# A nanobody against a putative Se/S carrier protein-like domain

A glutamate flanked by two isoleucines marks the site, a patch where strands, loops and a helix meet. The target is a bacterial putative Se/S carrier protein-like domain-containing protein, and the binder is a nanobody. All structures and binding effects here are computed, not measured, and may be mistaken.

Target sequence: MTGKPDYLIALFNSVSHVIRAERILNGQGIPHKIVPVPKHISSDCGVCIRFLPEYRDQIIQKLEGKTEIIEIREL

Starting nanobody: QVQLVESGGGLVQAGGSLRLSCAASGILLSDLPTAWYRQDPGKQRALVARIGVLGRTTYDDSVKGRFTISRDNAKNTVHLQMNSLKPEDTAVYYCNAARLFEKIDYWGQGTQVTVSS

Structure prediction before any mutation:
Amino acid sequence: MTGKPDYLIALFNSVSHVIRAERILNGQGIPHKIVPVPKHISSDCGVCIRFLPEYRDQIIQKLEGKTEIIEIREL
Amino acid sequence: QVQLVESGGGLVQAGGSLRLSCAASGILLSDLPTAWYRQDPGKQRALVARIGVLGRTTYDDSVKGRFTISRDNAKNTVHLQMNSLKPEDTAVYYCNAARLFEKIDYWGQGTQVTVSS
């Protein structure tokens, strides 16, 4: 589907970091989804958080000091 | 193509201050870990300071309390404020950004810092 906004993903060190982040984002009403890490980044099973770019700054602000994002990528 | 360009190095007397800047293009420094390293003549590069995506900082013990790493997301720059400089701080300082999952490092060309006694 062409012309739709691309997503971003936040990559974490562990599933426990993903779960912690997901709980915080749910509590703030910030739209997101847990999805598998793309294979070109990692061949192992893992999950990351997918979100629309417009929520990037809110996500960073709400997670600061509470968990750690390793990297943000375009999906 | 990713490019990192350091500036702000120079000659300063012991006890003085310098502020290093690293400007990035082709990559958003807010999206990945960024760091300053330094290299003494004849030695390997050593981590000085690192800042993560969510702003968590870490420092080498020899610079804690004297150096501060910061990031300006609007300008896509990372900075190293160096206070209370010592002759031991003399080195080439390098800006680094890392894609940890692919094990790719981006480096600047370095900026010389010389601290005279």
């Amino acid at each position: 589907m062409t012309g739709k906004p691309d997503y971003l993903i936040a990559l974490f060190n562990s599933v426990s970091h993903v779960i912690r982040a997901e709980r915080i984002l749910n509590g703030q009403g910030i739209p997101h989804k847990i999805v598998p890490v793309p294979k070109h980044i990692s061949s192992d099973c893992g999950v990351c958080i997918r979100f629309l770019p417009e929520y990037r700054d809110q996500i960073i602000q709400k997670l600061e000091g509470k968990t750690e994002i390793i990297e943000i990528r375009e999906l | 193509q990713v490019q990192l360009v350091e500036s702000g190095g120079g000659l300063v007397q012991a006890g003085g201050s310098l502020r290093l800047s690293c400007a990035a293009s082709g990559i958003l420094l807010s999206d990945l870990p960024t760091a300053w390293y330094r290299q003494d003549p004849g030695k390997q590069r050593a981590l000085v300071a690192r800042i993560g995506v969510l702003g968590r900082t870490t420092y080498d013990d020899s610079v804690k309390g004297r150096f501060t790493i910061s990031r300006d997301n609007a300008k896509n720059t990372v900075h190293l404020q160096m206070n209370s400089l010592k002759p031991e701080d003399t080195a080439v300082y390098y800006c680094n950004a890392a894609r940890l999952f692919e094990k790719i490092d981006y480096w600047g060309q370095g900026t010389q810092v010389t601290v005279s006694s």

Numbering runs sequentially along each chain and follows no antibody scheme. Replaced residues are always the binder's, and the residues they touch are the target's. Each mutant is compared with the template, the best design so far.

## CDR2, CDR3 and the target's isoleucines

Q: Gly52 grazes Glu68, Val53 rests on Ile69 and Ile72, and Arg99 forms a salt bridge with Glu71. What follows from Gly52 to His, Val53 to Leu and Arg99 to Glu?

A: Predicted binding is far weaker, with no reliable placement of the nanobody. Added bulk in CDR2 or repulsion from the target's Glu71 could be responsible.

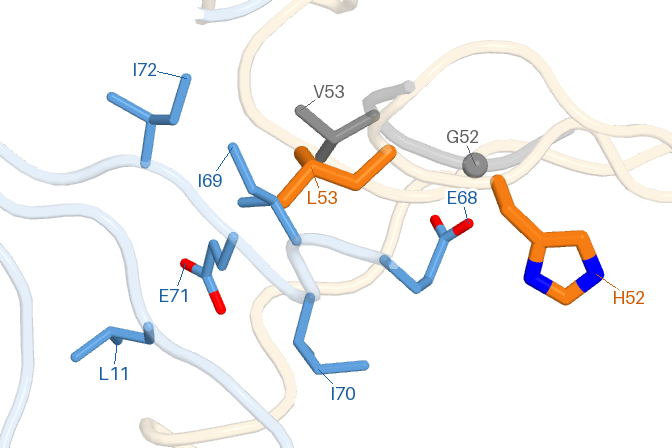
Val53 to Leu and Gly52 to His, overlaid on the earlier pose near target residues Glu68 to Ile72, with old side chains gray, new ones orange and the target blue. Dashes in these pictures mark polar contacts in a single prediction; the text counts only contacts that most of the models share.

Q: Leu54 nestles among Ile60, Leu63, Glu64, Thr67, Glu68 and Ile69. How does Leu54 to Ala fare alongside Val53 to Phe and Arg99 to Tyr?

A: Predicted binding is greatly reduced, and the pose is uncertain. Alanine probably underfills the largely hydrophobic hollow, while phenylalanine may crowd the neighboring isoleucines.

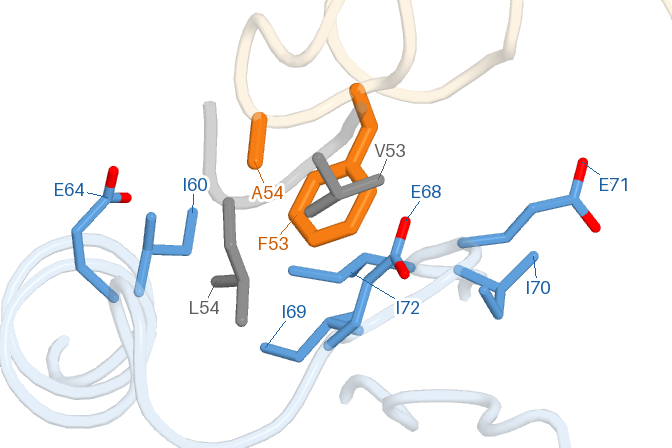
Val53 to Phe and Leu54 to Ala, with the target's Ile60, Glu64 and Glu68 to Ile72.

Q: Pro33, in CDR1, only brushes Ile70. What about Pro33 to Ser with Leu54 to Ile in the hollow?

A: Predicted binding is weaker. Ile54 loses Glu64 and Thr67, although it and Val53 gain backbone hydrogen bonds to Glu68. Ser33 still brushes Ile70. Either poorer packing or a looser CDR1 might explain the result.

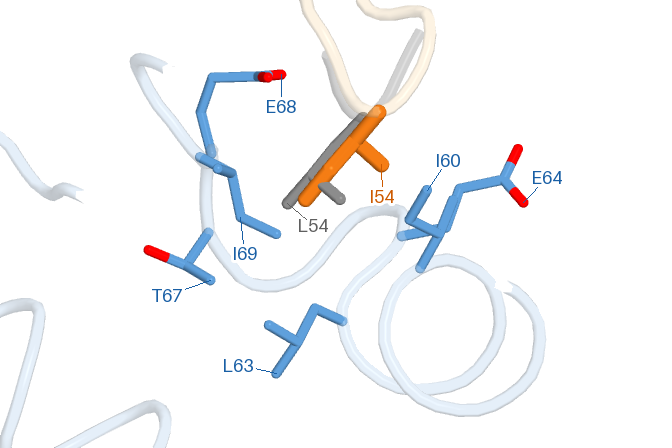
Leu54 to Ile among the target's Ile60, Leu63, Glu64, Thr67, Glu68 and Ile69.

Q: Leu100 lies against Ile70, and Phe101 against Leu11, Ile41 and Ile70. What do Leu100 to Ala and Phe101 to Leu do?

A: They reduce predicted binding. Leu101 keeps Leu11 and Ile41, but neither new residue holds Ile70, suggesting that this hydrophobic surface needs covering.

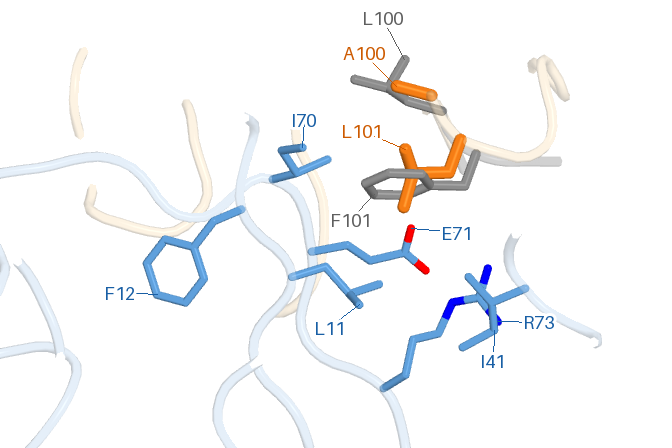
Phe101 to Leu and Leu100 to Ala near the target's Leu11, Ile41 and Ile70.

Q: Suppose Leu54 to Glu changes the residue in the hollow, and Arg99 to Asp changes the partner of Glu71?

A: Predicted binding is much weaker, and no convincing pose emerges. Both new acids would face acidic target residues, and burying a charge beside Ile60 and Leu63 is probably costly.

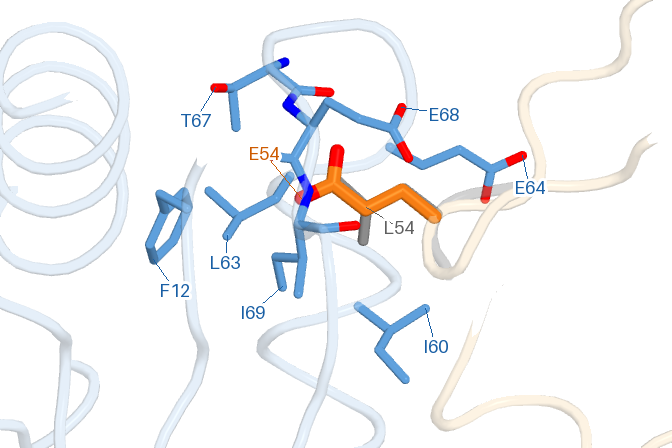
Leu54 to Glu, overlaid on the earlier pose near the target's Ile60, Leu63, Glu64 and Ile69.

## CDR1 and CDR3 along the helix and strand

Q: Ser30 hydrogen-bonds to the target's Arg56. What is the effect of Ser30 to Val alone?

A: Predicted binding is improved, and this mutant becomes the template. Val30 lightly touches the target's Arg56 and Ile60. Phe101 gains Ser43, while Leu54 loses Glu64 and Arg99 stops packing on Arg73. A small nonpolar group may suit this helix face, though such light contacts explain little.

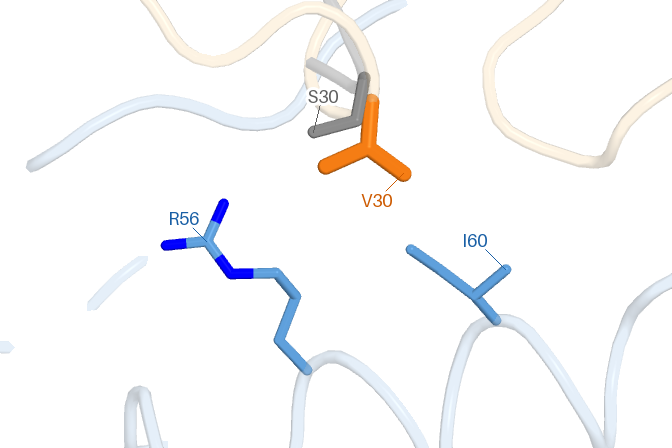
Ser30 to Val beside the target's Arg56 and Ile60.

Q: Leu54 occupies the hollow, Arg99 pairs with Glu71, and Phe101 covers Leu11, Ile41, Ser43 and Ile70. What comes of Leu54 to Ile, Arg99 to Trp and Phe101 to Asn?

A: Predicted binding falls sharply, leaving no trustworthy pose. Small, polar asparagine seems a poor match for that hydrophobic patch, but any of the replacements could contribute.

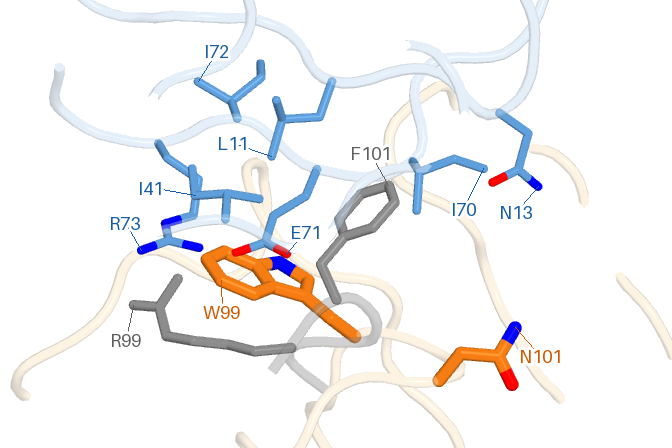
Phe101 to Asn and Arg99 to Trp, overlaid on the earlier pose near the target's Leu11, Ile41, Ile70 and Glu71.

Q: Pro33 still just brushes Ile70. What does Pro33 to Ser do by itself?

A: Predicted binding is far weaker. Ser33 makes the same faint contact, and Phe101 loses Ser43. These small changes hardly explain the drop, so proline's rigid ring may be holding CDR1 in shape.

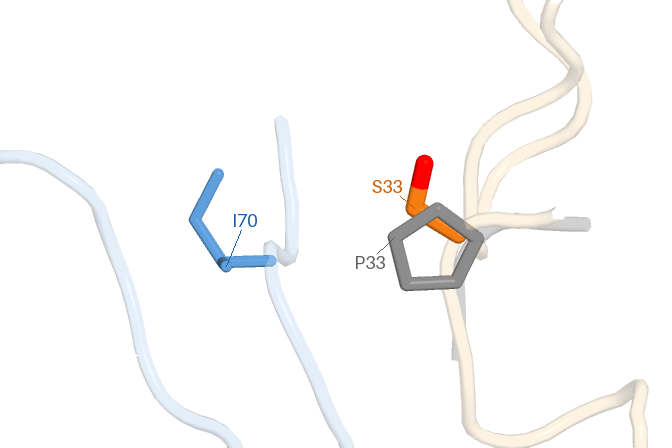
Pro33 to Ser next to the target's Ile70.

Q: Arg99 packs against Glu71 and forms a salt bridge with it, but also lies near the like-charged Arg73. How does Arg99 to Tyr fare alone?

A: Predicted binding is essentially unchanged, and the template stays. Tyr99 lies against Glu71 and Arg73, the backbones of Leu100 and Phe101 hydrogen-bond to Glu71, and Val30 settles onto Ile60. These gains, with less repulsion, may offset the missing salt bridge.

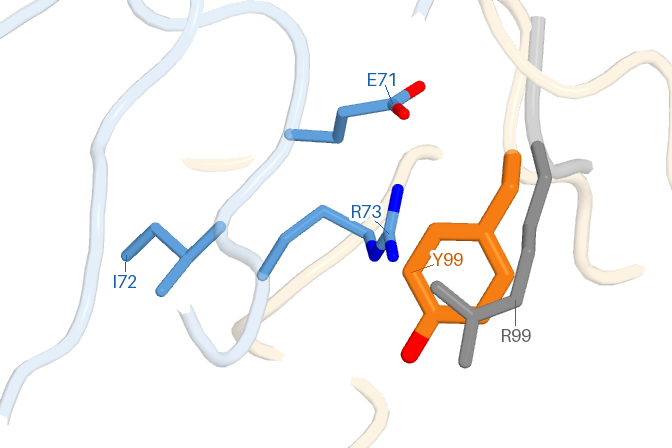
Arg99 to Tyr with the target's Glu71, Ile72 and Arg73.

Q: Val30 grazes the helix. Asp31 forms a salt bridge with the target's Arg56 and a backbone hydrogen bond with Ile72, while Glu102 pairs with Arg73. What about Val30 to Leu, Asp31 to Phe and Glu102 to Asp?

A: Predicted binding is greatly reduced. Yet Leu30 packs against the target's Arg56 and Ile60, Phe31 against its Leu8, Arg56 and Ile72, and Asp102 still pairs with Arg73. The backbone bond survives too. Losing every polar side-chain bond from position 31 may matter, but the cause is unresolved.

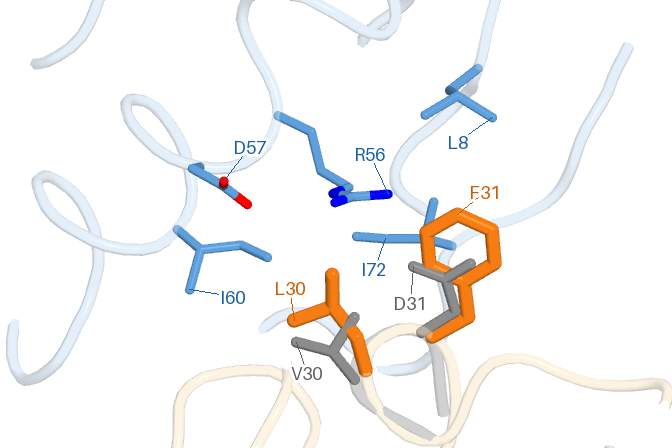
Asp31 to Phe and Val30 to Leu near the target's Leu8, Arg56, Ile60 and Ile72.

Q: Leu100 rests on Ile70. Does Leu100 to Met make a difference?

A: Predicted binding stays about level, so the template is kept. Met100 rests on Ile70 too, suggesting that this contact does not require leucine's exact shape.

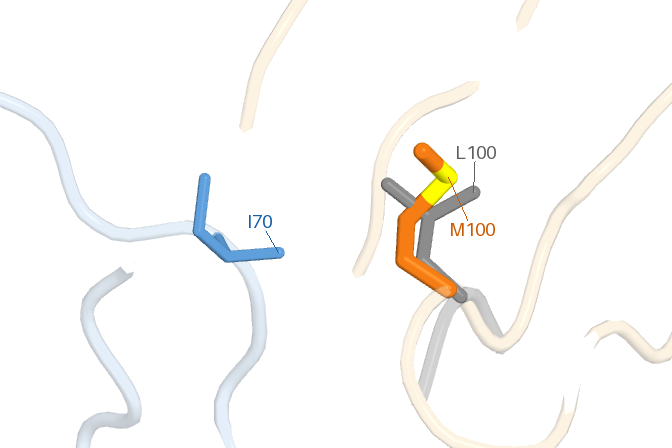
Leu100 to Met against the target's Ile70.

Q: Asp31 holds the target's Arg56 and Ile72, Leu100 touches Ile70, and Asp105 has no lasting contact. What follows from Asp31 to Tyr, Leu100 to Glu and Asp105 to Asn?

A: Predicted binding is stronger, and all three enter the template. Tyr31 gives up the salt bridge but keeps the backbone bond, packs on Leu8, Ile72 and Glu74, and hydrogen-bonds to Glu74. Glu100 still touches Ile70, Asn105 makes no steady contact, and Val30 presses on the target's Arg56. A ring with a polar group may suit position 31, though the credit cannot be divided.

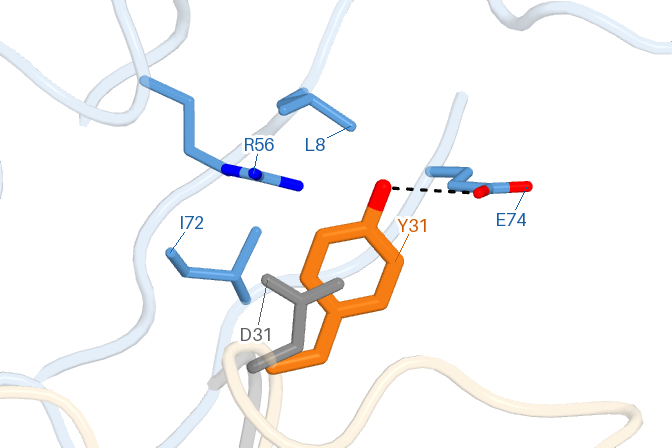
Asp31 to Tyr with the target's Leu8, Arg56, Ile72 and Glu74.

## The loops around Glu68 to Ile72

Q: Tyr31 touches Leu8, Ile72 and Glu74, while Gly52 has no steady partner. What happens with Tyr31 to His and Gly52 to Leu?

A: Predicted binding is improved, and both carry forward into the template. His31 leaves Leu8 and Glu74, keeps its hold on Ile72 and hydrogen-bonds to the target's Arg56. Leu52 skims Glu68, and the binder's Leu32 regains Glu71. The renewed polar link to the helix may help, as may leucine bracing CDR2.

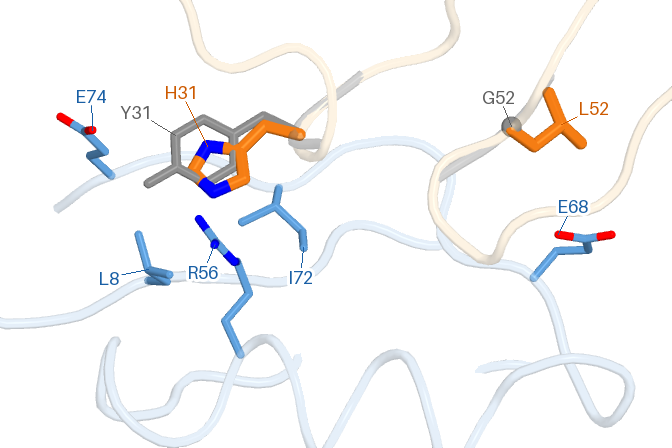
Tyr31 to His and Gly52 to Leu near the target's Leu8, Arg56, Glu68, Ile72 and Glu74.

Q: Val53 sits against Ile69 and Ile72, and Arg99 pairs with Glu71. How do Val53 to Tyr and Arg99 to His fare?

A: Predicted binding is much weaker, with no dependable pose. Since position 99 has already tolerated a ring, crowding at position 53 is the likelier cause, though an unproven one.

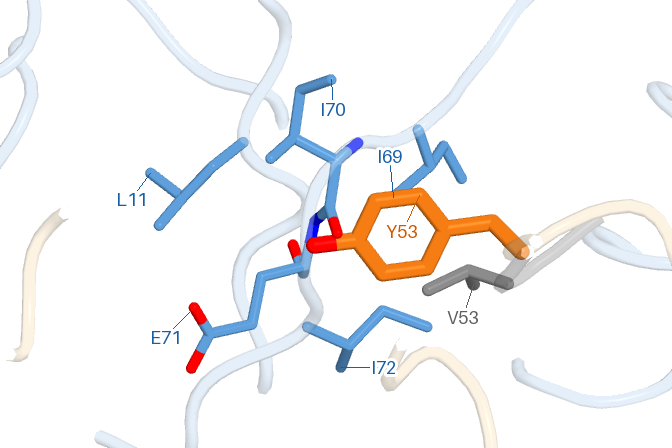
Val53 to Tyr, overlaid on the earlier pose near the target's Leu11 and Ile69 to Ile72.

Q: His31 bonds to the target's Arg56 and Ile72, Pro33 brushes Ile70, and Leu52 skims Glu68. What about His31 to Phe, Pro33 to Ala and Leu52 to Ile?

A: Predicted binding is reduced. Phe31 keeps Ile72 and reaches Leu8 but loses the bond to the helix. Ala33 brushes Ile70 and Ile52 packs on Glu68, while the binder's Leu32 leaves Glu71 and its own Arg56 stops packing on Glu68. The missing hydrogen bond and proline are both plausible causes.

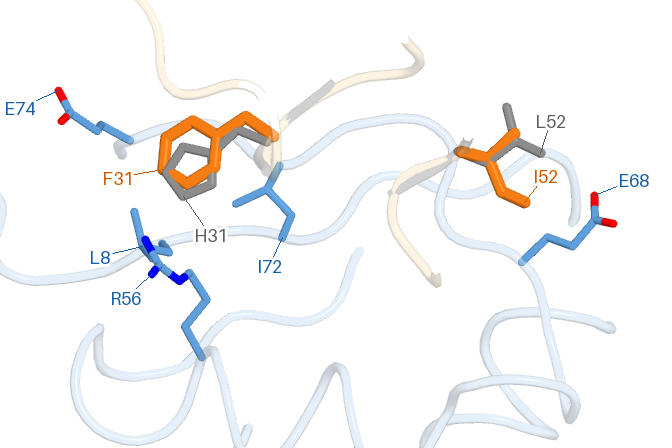
His31 to Phe and Leu52 to Ile near the target's Leu8, Arg56, Glu68 and Ile72.

Q: Leu52 lies near Glu68, while Arg99 and Glu102 form salt bridges with Glu71 and Arg73 respectively. What do Leu52 to Asp, Arg99 to His and Glu102 to Ser do?

A: They weaken predicted binding severely, and the pose is unresolved. Both CDR3 salt bridges would probably go, and Asp52 could repel Glu68.

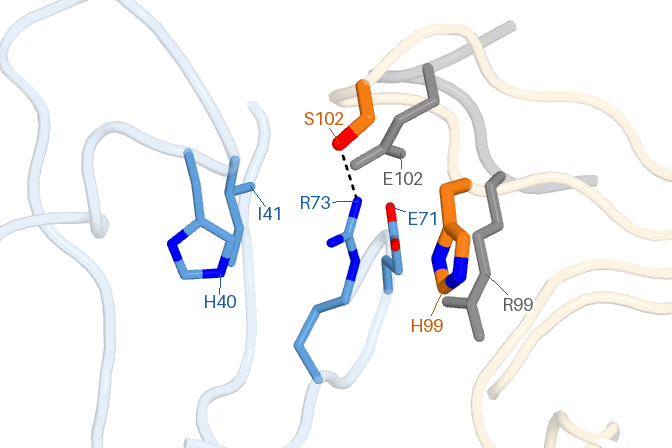
Arg99 to His and Glu102 to Ser near the target's His40, Ile41, Glu71 and Arg73.

Q: Val53 touches Ile69 and Ile72, Leu54 fills the hollow, and Arg99 holds Glu71. What if Val53 to Tyr, Leu54 to Ile and Arg99 to His come together?

A: Predicted binding is far weaker, without a credible pose. Isoleucine does not rescue the earlier tyrosine and histidine pair, which is consistent with limited room at position 53.

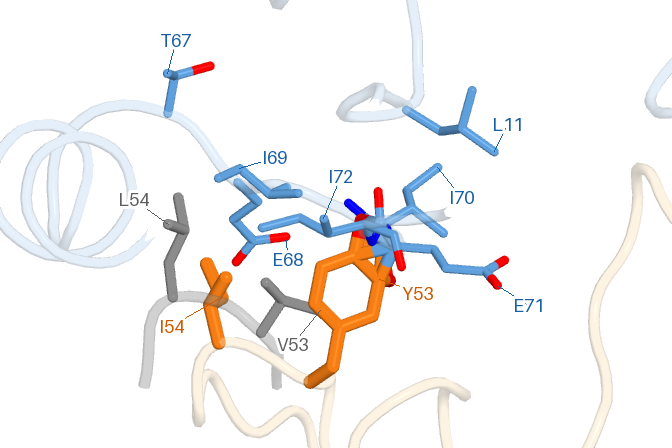
Val53 to Tyr and Leu54 to Ile, overlaid on the earlier pose near target residues Thr67 to Ile72.

Q: Leu28 grazes the target's Arg56, while Leu32 and Arg99 both contact Glu71. What comes of Leu28 to Phe, Leu32 to Pro and Arg99 to Pro?

A: Predicted binding is greatly reduced, and the nanobody has no clear placement. Prolines restrict the backbone and lack an amide hydrogen, so these may distort both loops.

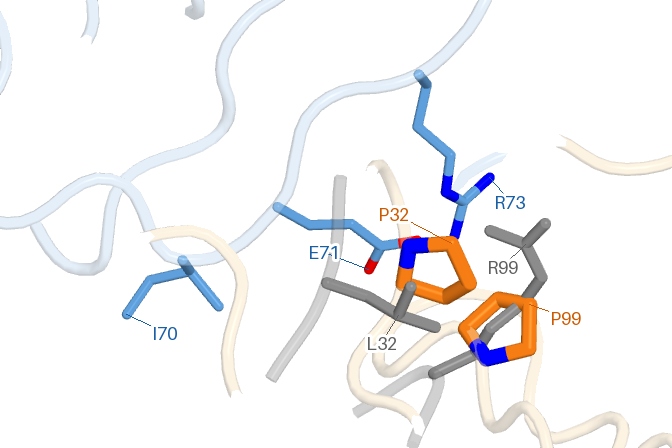
Arg99 to Pro and Leu32 to Pro near the target's Ile70, Glu71 and Arg73.

Q: The binder's own Arg56 forms a salt bridge with Glu68, Arg99 forms one with Glu71, and Glu100 touches Ile70. How do Arg56 to Tyr, Arg99 to Gly and Glu100 to Leu fare?

A: Predicted binding is much weaker. Tyr56 packs on Gly65 and Glu68 and hydrogen-bonds to the backbones of Gly65 and Thr67. Gly99 scarcely reaches Glu71, although Leu100 adds a backbone bond there and still touches Ile70. The binder's Ile104 gains Arg73, but Phe101 loses Ser43 and Glu102 loses its salt bridge. The new contacts apparently cannot make up for the lost charge pairs.

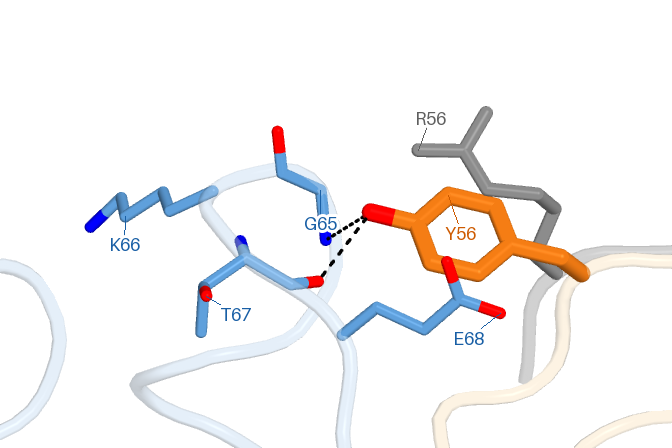
The binder's Arg56 to Tyr beside target residues Gly65 to Glu68.

## What this target wants from a binder

The best design carries Ser30 to Val, Asp31 to His, Gly52 to Leu, Leu100 to Glu and Asp105 to Asn. Its predicted binding is far stronger than the starting nanobody's, and its interface is modelled with confidence.

Final nanobody: QVQLVESGGGLVQAGGSLRLSCAASGILLVHLPTAWYRQDPGKQRALVARILVLGRTTYDDSVKGRFTISRDNAKNTVHLQMNSLKPEDTAVYYCNAAREFEKINYWGQGTQVTVSS

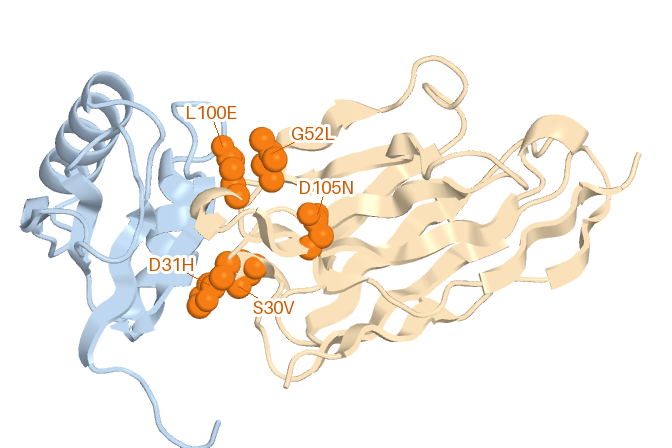
The final complex, with the target pale blue, the binder pale orange and side chains that differ from the start as orange spheres.

The predictions favor fitted hydrophobic contacts: the binder's compact Val53 against Ile69 and Ile72, Leu54 in the hollow by Ile60 and Leu63, and aromatic Phe101 over Leu11, Ile41 and Ile70. These positions changed only in combinations, so their individual importance is inferred.

In CDR1, the predictions favor valine at 30, proline at 33, and a hydrogen-bonding side chain such as histidine at 31, whose backbone pairs with the target's Ile72. Around the core, the binder's Arg56, Arg99 and Glu102 meet the opposite charges of Glu68, Glu71 and Arg73. Tyrosine can serve at 99, and position 100 accepts several side chains long enough to reach Ile70.

The predictions argue against removing Pro33. More tentatively, they disfavor bulk at 53, small or charged residues at 54, smaller residues at 101, acids facing Glu68 or Glu71, and giving up several salt bridges at once.